# Antibody variable-domain changes at the interface with a Deinococcus VWA domain-containing protein

The target was a VWA domain-containing protein from an unclassified Deinococcus, possibly represented by only one of its domains.

Target sequence: PRFLLVLDGSRSMGPHAARLLRFAHALHLRSRRVEVYAFSTDLTRLTPYLRGAVPGAALTLPDLGGAWGGGTRIGDSLLRLAREERGRVTRDTAVLILSDGLDTGEPETLTRALRDLRARAGMLVWLSPLASLPGYQPVQRAVAAALPHLDAFLPAGSVRDLHALPGRLRQQKRPAVRG

Starting antibody Fv, with each chain numbered sequentially: VH: EVQLVQSGAEVKKPGASVKVSCKASGYSFTFFRLYWVRQAPGQGLEWIGEIFGGADFTNFNEKFKSRATLTVDTSTSTAYLELSSLRSEDTAVYYCARLPPFDYWGQGTLVTVSS VL: DIQMTQSPSSLSASVGDRVTITCKASQNTGGHVAWFQQKPGKAPKGLIRSTDNLQSGVPSRFSGSGSGTDFTLTISSLQPEDFATYYCQQHYDPPWTFGQGTKVEIK

This is the structural model for those sequences.
Amino acid sequence: PRFLLVLDGSRSMGPHAARLLRFAHALHLRSRRVEVYAFSTDLTRLTPYLRGAVPGAALTLPDLGGAWGGGTRIGDSLLRLAREERGRVTRDTAVLILSDGLDTGEPETLTRALRDLRARAGMLVWLSPLASLPGYQPVQRAVAAALPHLDAFLPAGSVRDLHALPGRLRQQKRPAVRG
Amino acid sequence: EVQLVQSGAEVKKPGASVKVSCKASGYSFTFFRLYWVRQAPGQGLEWIGEIFGGADFTNFNEKFKSRATLTVDTSTSTAYLELSSLRSEDTAVYYCARLPPFDYWGQGTLVTVSS
Amino acid sequence: DIQMTQSPSSLSASVGDRVTITCKASQNTGGHVAWFQQKPGKAPKGLIRSTDNLQSGVPSRFSGSGSGTDFTLTISSLQPEDFATYYCQQHYDPPWTFGQGTKVEIK
Repeated sequence: PRFLLVLDGSRSMGPHAARLLRFAHALHLRSRRVEVYAFSTDLTRLTPYLRGAVPGAALTLPDLGGAWGGGTRIGDSLLRLAREERGRVTRDTAVLILSDGLDTGEPETLTRALRDLRARAGMLVWLSPLASLPGYQPVQRAVAAALPHLDAFLPAGSVRDLHALPGRLRQQKRPAVRG
Repeated sequence: EVQLVQSGAEVKKPGASVKVSCKASGYSFTFFRLYWVRQAPGQGLEWIGEIFGGADFTNFNEKFKSRATLTVDTSTSTAYLELSSLRSEDTAVYYCARLPPFDYWGQGTLVTVSS
Repeated sequence: DIQMTQSPSSLSASVGDRVTITCKASQNTGGHVAWFQQKPGKAPKGLIRSTDNLQSGVPSRFSGSGSGTDFTLTISSLQPEDFATYYCQQHYDPPWTFGQGTKVEIK
């Protein structure tokens, strides 16, 4: 399958950004079928920058250009992705949204974006760095609005979480065995 | 190999409650949505509600919201549907399911409500 | 709530026939329509998601099309194992509503 990663570049994501960028870069190096975007107040395609990066190099959002660390408008950015990058979202695409969900935008805009992406994509997955924390509850406004429209909601708080991801997303045939 | 194995058939009187179990195996139960769908004899399919296995998040068809409770036991990877104040029209086969793109269904649990 | 209305409610067909089942939504679904197959005494099986996304393991004789409120499931050459009841479902806005079903029977 193809992967399309959308990284939340907001200020609250700062503690997670390097790990998520290294994951995105490592995945891109292993597959030609990986696109990477980042957002804060605007959407930027990072794939060309990652293609040029040396394997193992330390990466940060400032190193990849653009203004990062601003407020988060997850819904607006995902709508732009759905509308303007529609050739990169197909039934073979797993869309992975990497965000802590601390969005200040309108829930209705996010909902519309997720519906549009889900209709085109093979699957729509939210990866939360916070979901690995003990006692985590998905009460953030963006996450609550997103949950009805997601195929999966997974942790992304550690390297272990990220390494487990491909096995968790593998599509299953129905049913595998008839006695 | 994903499996969703449901509890056995139940016969209940009007006004009673029923609790149907759905034990999941073969996948990371806590990270995926599990749906509950029912089918009255000779009728179509009706969505009851849904729950993420590891998250404290549920969503219900308004028709059932006042009478239905969805819970999970993550240590056993088991989901539960409890339906209270049963009526004869609640007679149906109750399914737990993962829907596309992860399509997989339990075998169904017949609940019969009769006096 | 979005109502899904299927037609026909039943049909009779022979092996090899092209079968078409339609589903009309009461509101625009944005293409978020799935199709399920159910044989007597068995759980439903997902065939198609989001109008035309064929699920893994589903034969290529099944296809979906449509837009807006009007959607179609097509079986290009009916096989003996395809005699079943078919349901559409919208997955656009909760509650996730199903059509009433279309029974495909042997002629």

All structures and binding effects described here were predicted by computer, and none was measured experimentally.

## 1. Light H32→Y

Light H32→Y was predicted to be very harmful, and the starting design was retained. The histidine, in CDR-L1, had formed a hydrogen bond to the backbone of target R115 and rested against R115 and A119. With tyrosine, the complex could not be modelled reliably, so no new contacts could be assigned. The larger ring may have been hard to accommodate in this particular design, but the contacts did not establish a cause.

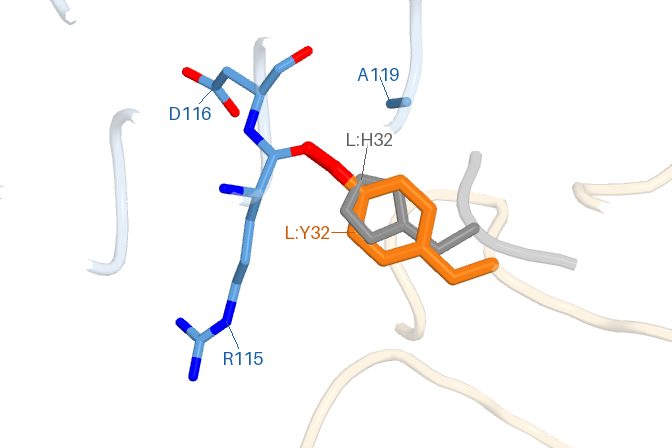
Light H32→Y beside target R115, D116 and A119, with the old side chain in gray, the new one in orange and target residues in blue. Each close-up shows one of several predicted models, with close polar atoms joined by dashes; the discussion ignores those that don't recur across predictions.

## 2. Heavy R33→V

Heavy R33→V gave a much poorer predicted binder and was discarded. The CDR-H1 arginine had donated hydrogen bonds to the backbone of target L147, P148 and L150 and lain against P148, despite the nearby positive charge of target R118. The valine variant had no dependable binding arrangement. A short, nonpolar side chain cannot donate hydrogen bonds to backbone carbonyls, which suggested that an important anchor to this loop had been removed.

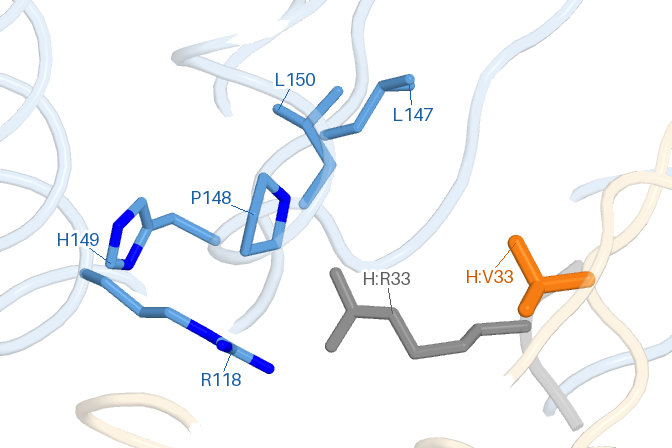
Heavy R33→V with target R118, L147, P148, H149 and L150.

## 3. Heavy F31→R

With heavy F31→R, the design was expected to be a far weaker binder, and the change was dropped. This CDR-H1 phenylalanine had pressed against target L154, P155 and R168, while its backbone formed a hydrogen bond with that of target F153. The model could not place the arginine variant with confidence. Arginine probably suited the nonpolar patch poorly, and it may also have been repelled by target R168.

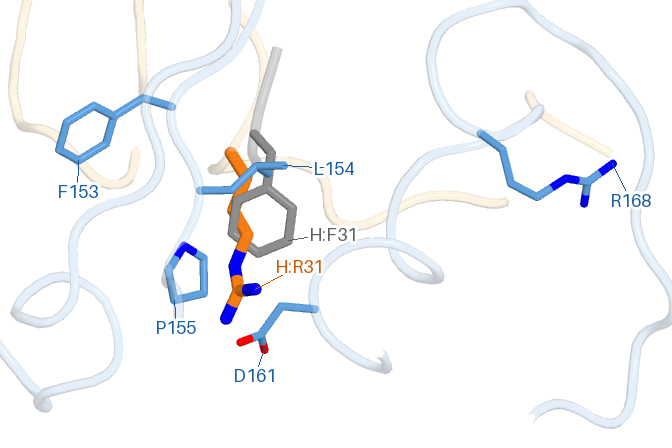
Heavy F31→R with target F153, L154, P155, D161 and R168.

## 4. Heavy D103→G

The heavy D103→G variant underperformed the starting design by a wide margin in silico and was set aside. The aspartate, in CDR-H3, had formed a salt bridge with target R174. No trustworthy complex emerged with glycine. Loss of the charge pair was a plausible cause, although glycine could also have loosened the loop by giving its backbone more freedom.

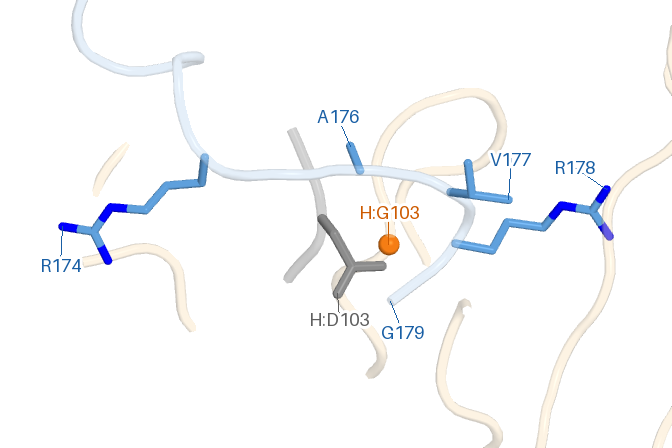
Heavy D103→G with target R174, A176, V177, R178 and G179.

## 5. Light H91→Y

Light H91→Y made the modelled interaction much weaker, so the starting design again stayed in place. The CDR-L3 histidine had only grazed target R118, and the position of the tyrosine variant on the target was uncertain. So slight a contact did not explain the size of the effect. Residue 91 usually lies near the junction of the two antibody chains, where a bigger ring might have disturbed neighbouring loops.

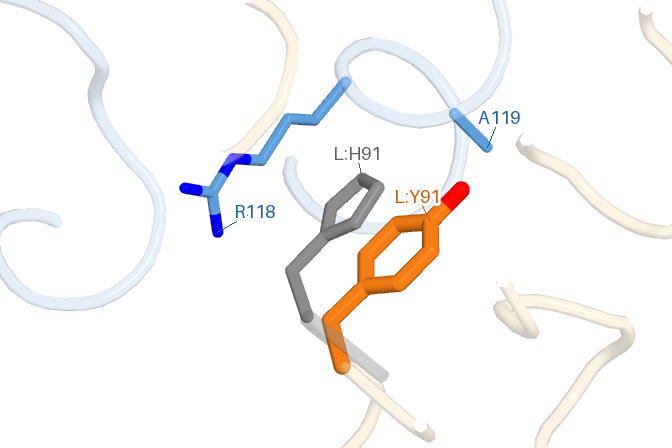
Light H91→Y with target R118 and A119.

## 6. Heavy F57→Y + heavy P100→F

Heavy F57→Y + heavy P100→F gave a better predicted binder, which became the best design so far. In CDR-H2, tyrosine preserved the contact that phenylalanine had made with target L147. In CDR-H3, the proline had lain at the edge of contact with target R118 and D151, whereas the new phenylalanine settled against D151.

Nearby, heavy F52 gained contact with target D151, and heavy A55 with target F153. Heavy F102 lost its contacts with target M123 and D151, and heavy V2 no longer met target Q172. Fuller packing around the target's D151–F153 segment may have outweighed these losses, but neither change was tested alone, so neither could be given the credit.

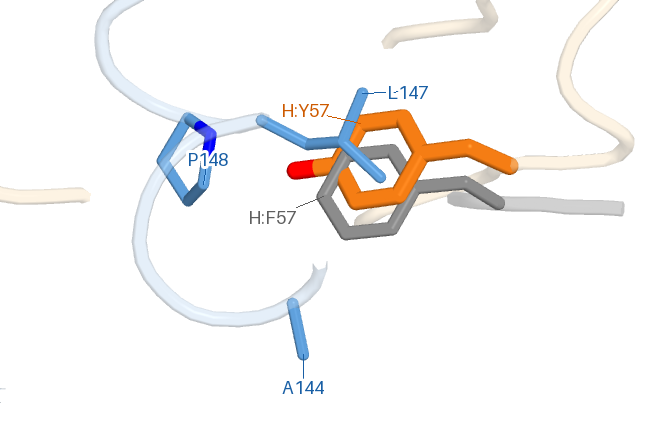
Heavy F57→Y with target A144, L147 and P148.

## 7. Light Y92→W

Light Y92→W was predicted to be harmful and was not carried forward. The CDR-L3 tyrosine had leaned against target R115 and formed a hydrogen bond to it through its own backbone. Tryptophan still touched R115, but the hydrogen bond disappeared. Both rings can sit favorably beside arginine, so the bulkier one may have cost the bond by nudging the loop's backbone out of position.

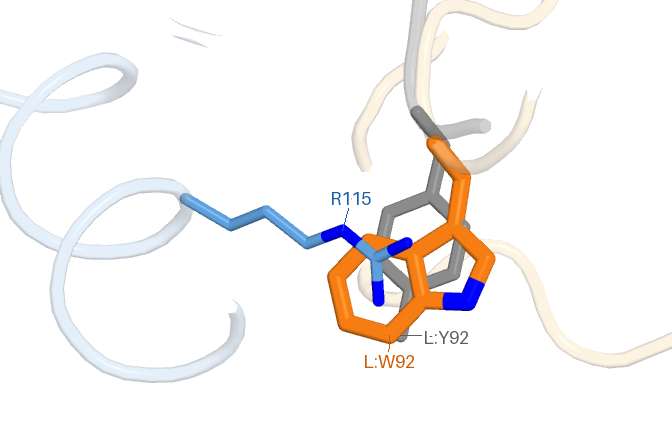
Light Y92→W with target R115.

## 8. Light N53→D

Light N53→D left the modelled interaction about the same, and the design from trial 6 was retained. In CDR-L2, the asparagine's simple contact with target R91 became a salt bridge. Elsewhere, heavy Y27 picked up a contact with target Q172, while heavy D103 lost a backbone hydrogen bond to target R174. These shifts may have cancelled out, or the new charge pair may have added little, as often happens when water competes for the charged groups.

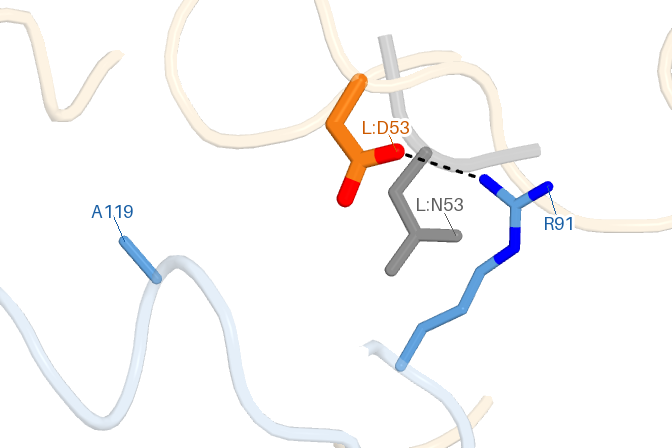
Light N53→D with target R91 and A119.

## 9. Light S50→Y

Light S50→Y was predicted to be harmless but brought no clear benefit, so it was not adopted. The CDR-L2 serine had scarcely reached target R118 and A119. Tyrosine lay against both and formed hydrogen bonds with the side chain and backbone of R118.

However, light R49 lost its hydrogen bond to the backbone of target G122, light D52 lost a salt bridge with target R91, and heavy D103 lost its backbone hydrogen bond to target R174. The larger residue appeared to have traded existing interactions for new ones.

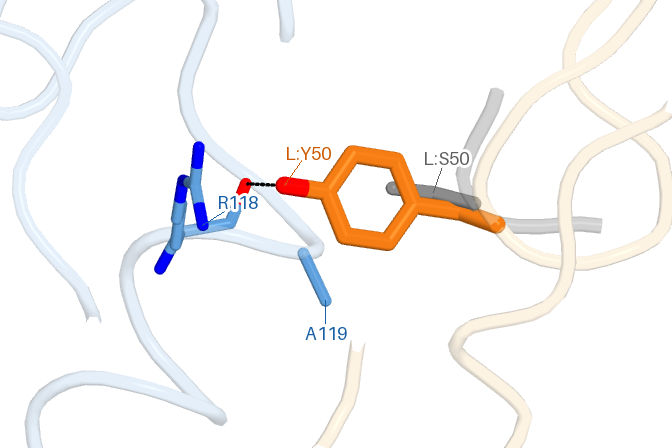
Light S50→Y with target R118 and A119.

## 10. Heavy R33→K

The heavy R33→K variant outperformed the best design so far in silico and replaced it. Lysine maintained the hydrogen bonds to the backbone of target L147, P148 and L150 and remained near target R118. It gave up the packing against P148, but its own backbone gained a hydrogen bond with that of target D151.

Heavy F32 also came into contact with target M123, heavy F100 met target R118, and heavy Y104 bonded to the backbone of target K173. Light H32 lost its hydrogen bond to target R115 and its contact with A119, and the heavy D103 backbone no longer bonded to target R174. Together with the valine result, this suggested that position 33 needed a long, positively charged hydrogen-bond donor, with the slimmer lysine fitting more easily.

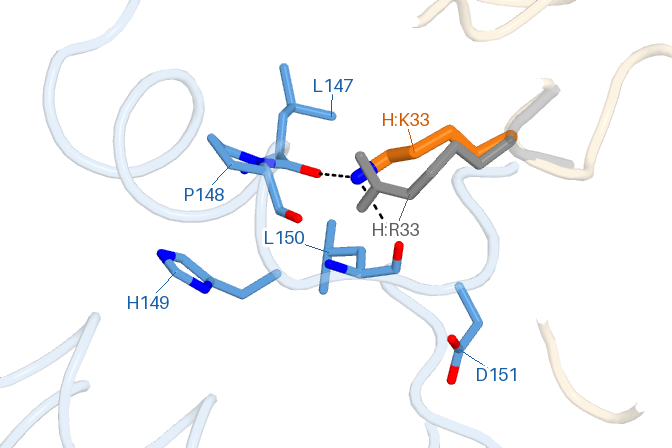
Heavy R33→K with target L147, P148, H149, L150 and D151.

## 11. Heavy S28→D

Heavy S28→D was predicted to make little difference, and the serine was kept. This CDR-H1 residue had rested against target R168. Aspartate maintained that contact and added a salt bridge to the same arginine. As in trial 8, pairing an acid with a target arginine brought no clear gain, perhaps because the attraction only repaid the cost of shedding water.

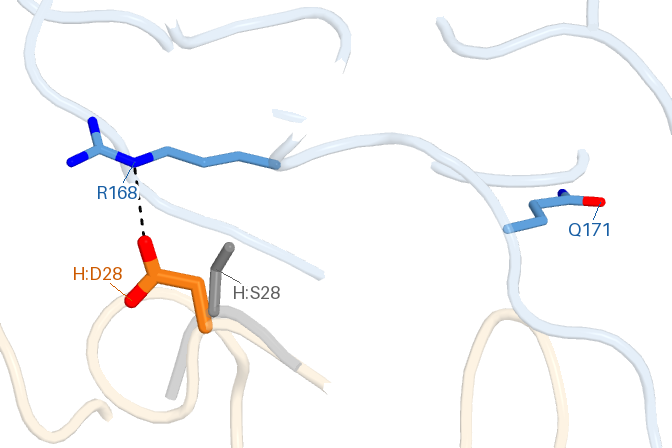
Heavy S28→D with target R168 and Q171.

## 12. Heavy Y57→K

After heavy Y57→K, the design was expected to be a much weaker binder, and the tyrosine was retained. Its ring had covered target L147, whereas lysine left that residue and only brushed target Y136. The disturbance extended to CDR-H1. Heavy F31 lost its backbone hydrogen bond with target F153 and its contact with P155, meeting target L165 and L169 instead, and heavy F32 separated from target A152.

Both phenylalanine and tyrosine at position 57 had contacted L147. An aromatic ring on this hydrophobic residue therefore seemed to help hold the heavy chain in register.

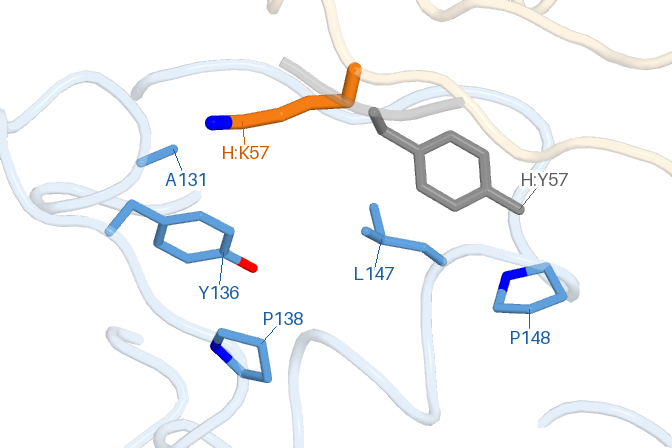
Heavy Y57→K with target A131, Y136, P138, L147 and P148.

## 13. Heavy F52→S

Heavy F52→S was predicted to be severely harmful and was not kept. The CDR-H2 phenylalanine had nestled among target L147, L150, D151, A152 and F153. With serine, no binding arrangement could be assigned confidently. Replacing a large ring with a small polar group probably emptied a central, largely hydrophobic part of the interface.

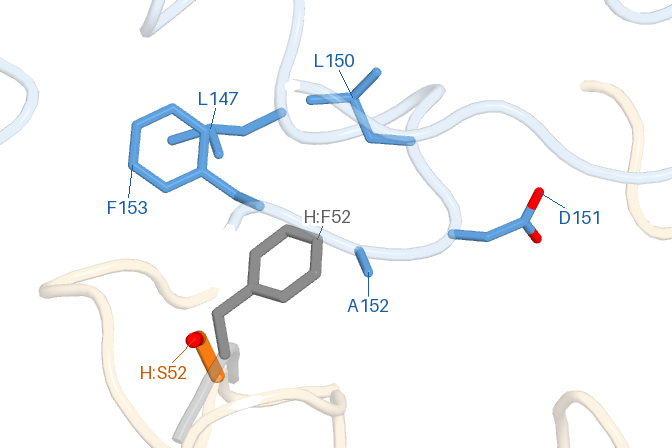
Heavy F52→S with target L147, L150, D151, A152 and F153.

## 14. Light H32→Y

Light H32→Y, now made on the design from trial 10, strengthened the modelled interaction and gave a new best design so far. The histidine had by then been touching only target R115. Tyrosine stretched along R115, D116 and A119 of the target helix and formed a hydrogen bond to the backbone of D116.

The backbones of heavy S28 and L99 gained hydrogen bonds to target Q172 and R174, respectively, and heavy F32 reached target L169. Contacts were lost between heavy F52 and target L150, heavy A55 and target F153, and heavy P101 and target M123.

The same change had been predicted to be very harmful in trial 1. Since then, the heavy-chain changes had altered the interface and the histidine had lost its hydrogen bond, so there may have been more room for tyrosine and less to lose.

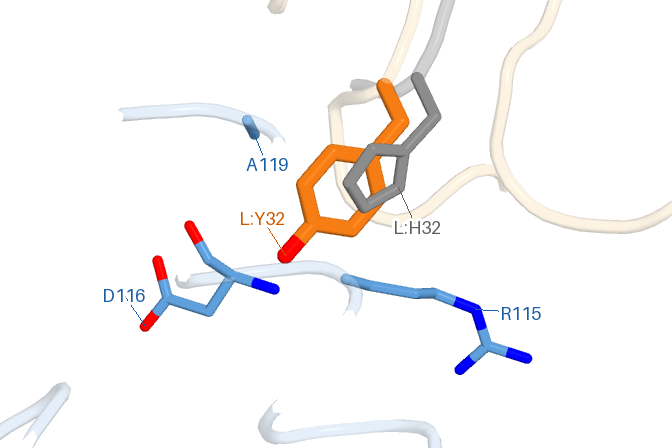
Light H32→Y with target R115, D116 and A119.

## 15. Heavy S28→D + light Y32→D

Heavy S28→D + light Y32→D performed about as well in silico as the best design so far, and the pair was not adopted. Heavy D28 kept the contact with target R168 and formed a salt bridge to it, but the backbone hydrogen bonds from this position to target Q171 and Q172 were lost. Light D32 exchanged the tyrosine's packing and hydrogen bond along the helix for a salt bridge with target R118.

The antibody also shifted on the target. Heavy F52, A55 and Y57 gained contacts with target L150, F153 and P148, respectively, while heavy Y27 left target Q171 and heavy F32 left target M123 and L169. Charge pairing and repositioning may have offset the losses, although the separate effects of the changes could not be resolved.

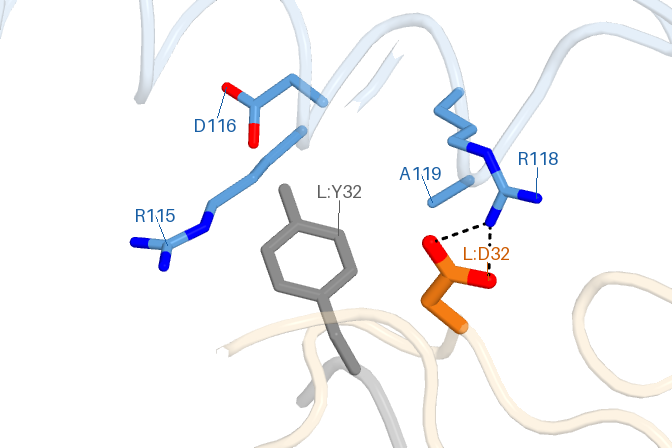
Light Y32→D with target R115, D116, R118 and A119.

## Final design

The best design overall came from trial 14 and carried heavy R33→K + heavy F57→Y + heavy P100→F + light H32→Y. It was expected to be a far stronger binder than the starting design, and its interface was modelled with confidence.

Final sequence: VH: EVQLVQSGAEVKKPGASVKVSCKASGYSFTFFKLYWVRQAPGQGLEWIGEIFGGADYTNFNEKFKSRATLTVDTSTSTAYLELSSLRSEDTAVYYCARLFPFDYWGQGTLVTVSS VL: DIQMTQSPSSLSASVGDRVTITCKASQNTGGYVAWFQQKPGKAPKGLIRSTDNLQSGVPSRFSGSGSGTDFTLTISSLQPEDFATYYCQQHYDPPWTFGQGTKVEIK

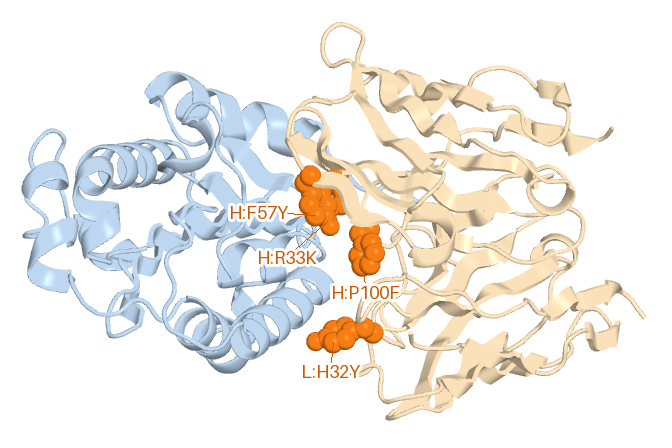
The whole final complex, with the target in pale blue, the binder in pale orange and the side chains that differ from the start as orange spheres.

## What the predictions favored for this target

The predictions favored aromatic side chains along the target's L147–P155 stretch: heavy F31 against L154 and P155, heavy F52 against L147 and D151–F153, and a ring at heavy 57 over L147. They also favored a long, positive donor at heavy 33, preferably lysine, for the backbone of target L147, P148 and L150, and an acid at heavy 103 for target R174. Heavy F100 lay against target R118 in the final design, though its contribution was never isolated.

On the target's R115–A119 helix, tyrosine was preferred to tryptophan at light 92. Tyrosine was also preferred to histidine at light 32, but only once the heavy-chain changes were present.

The predictions argued against small or charged replacements for the heavy-chain aromatic anchors, against removing the charged side chains at heavy 33 and 103, and against tyrosine at light 91. Extra salt bridges to target R91, R118 or R168 brought no clear predicted gain, so preserving the aromatic packing and backbone hydrogen bonds appeared to matter more than adding charge pairs.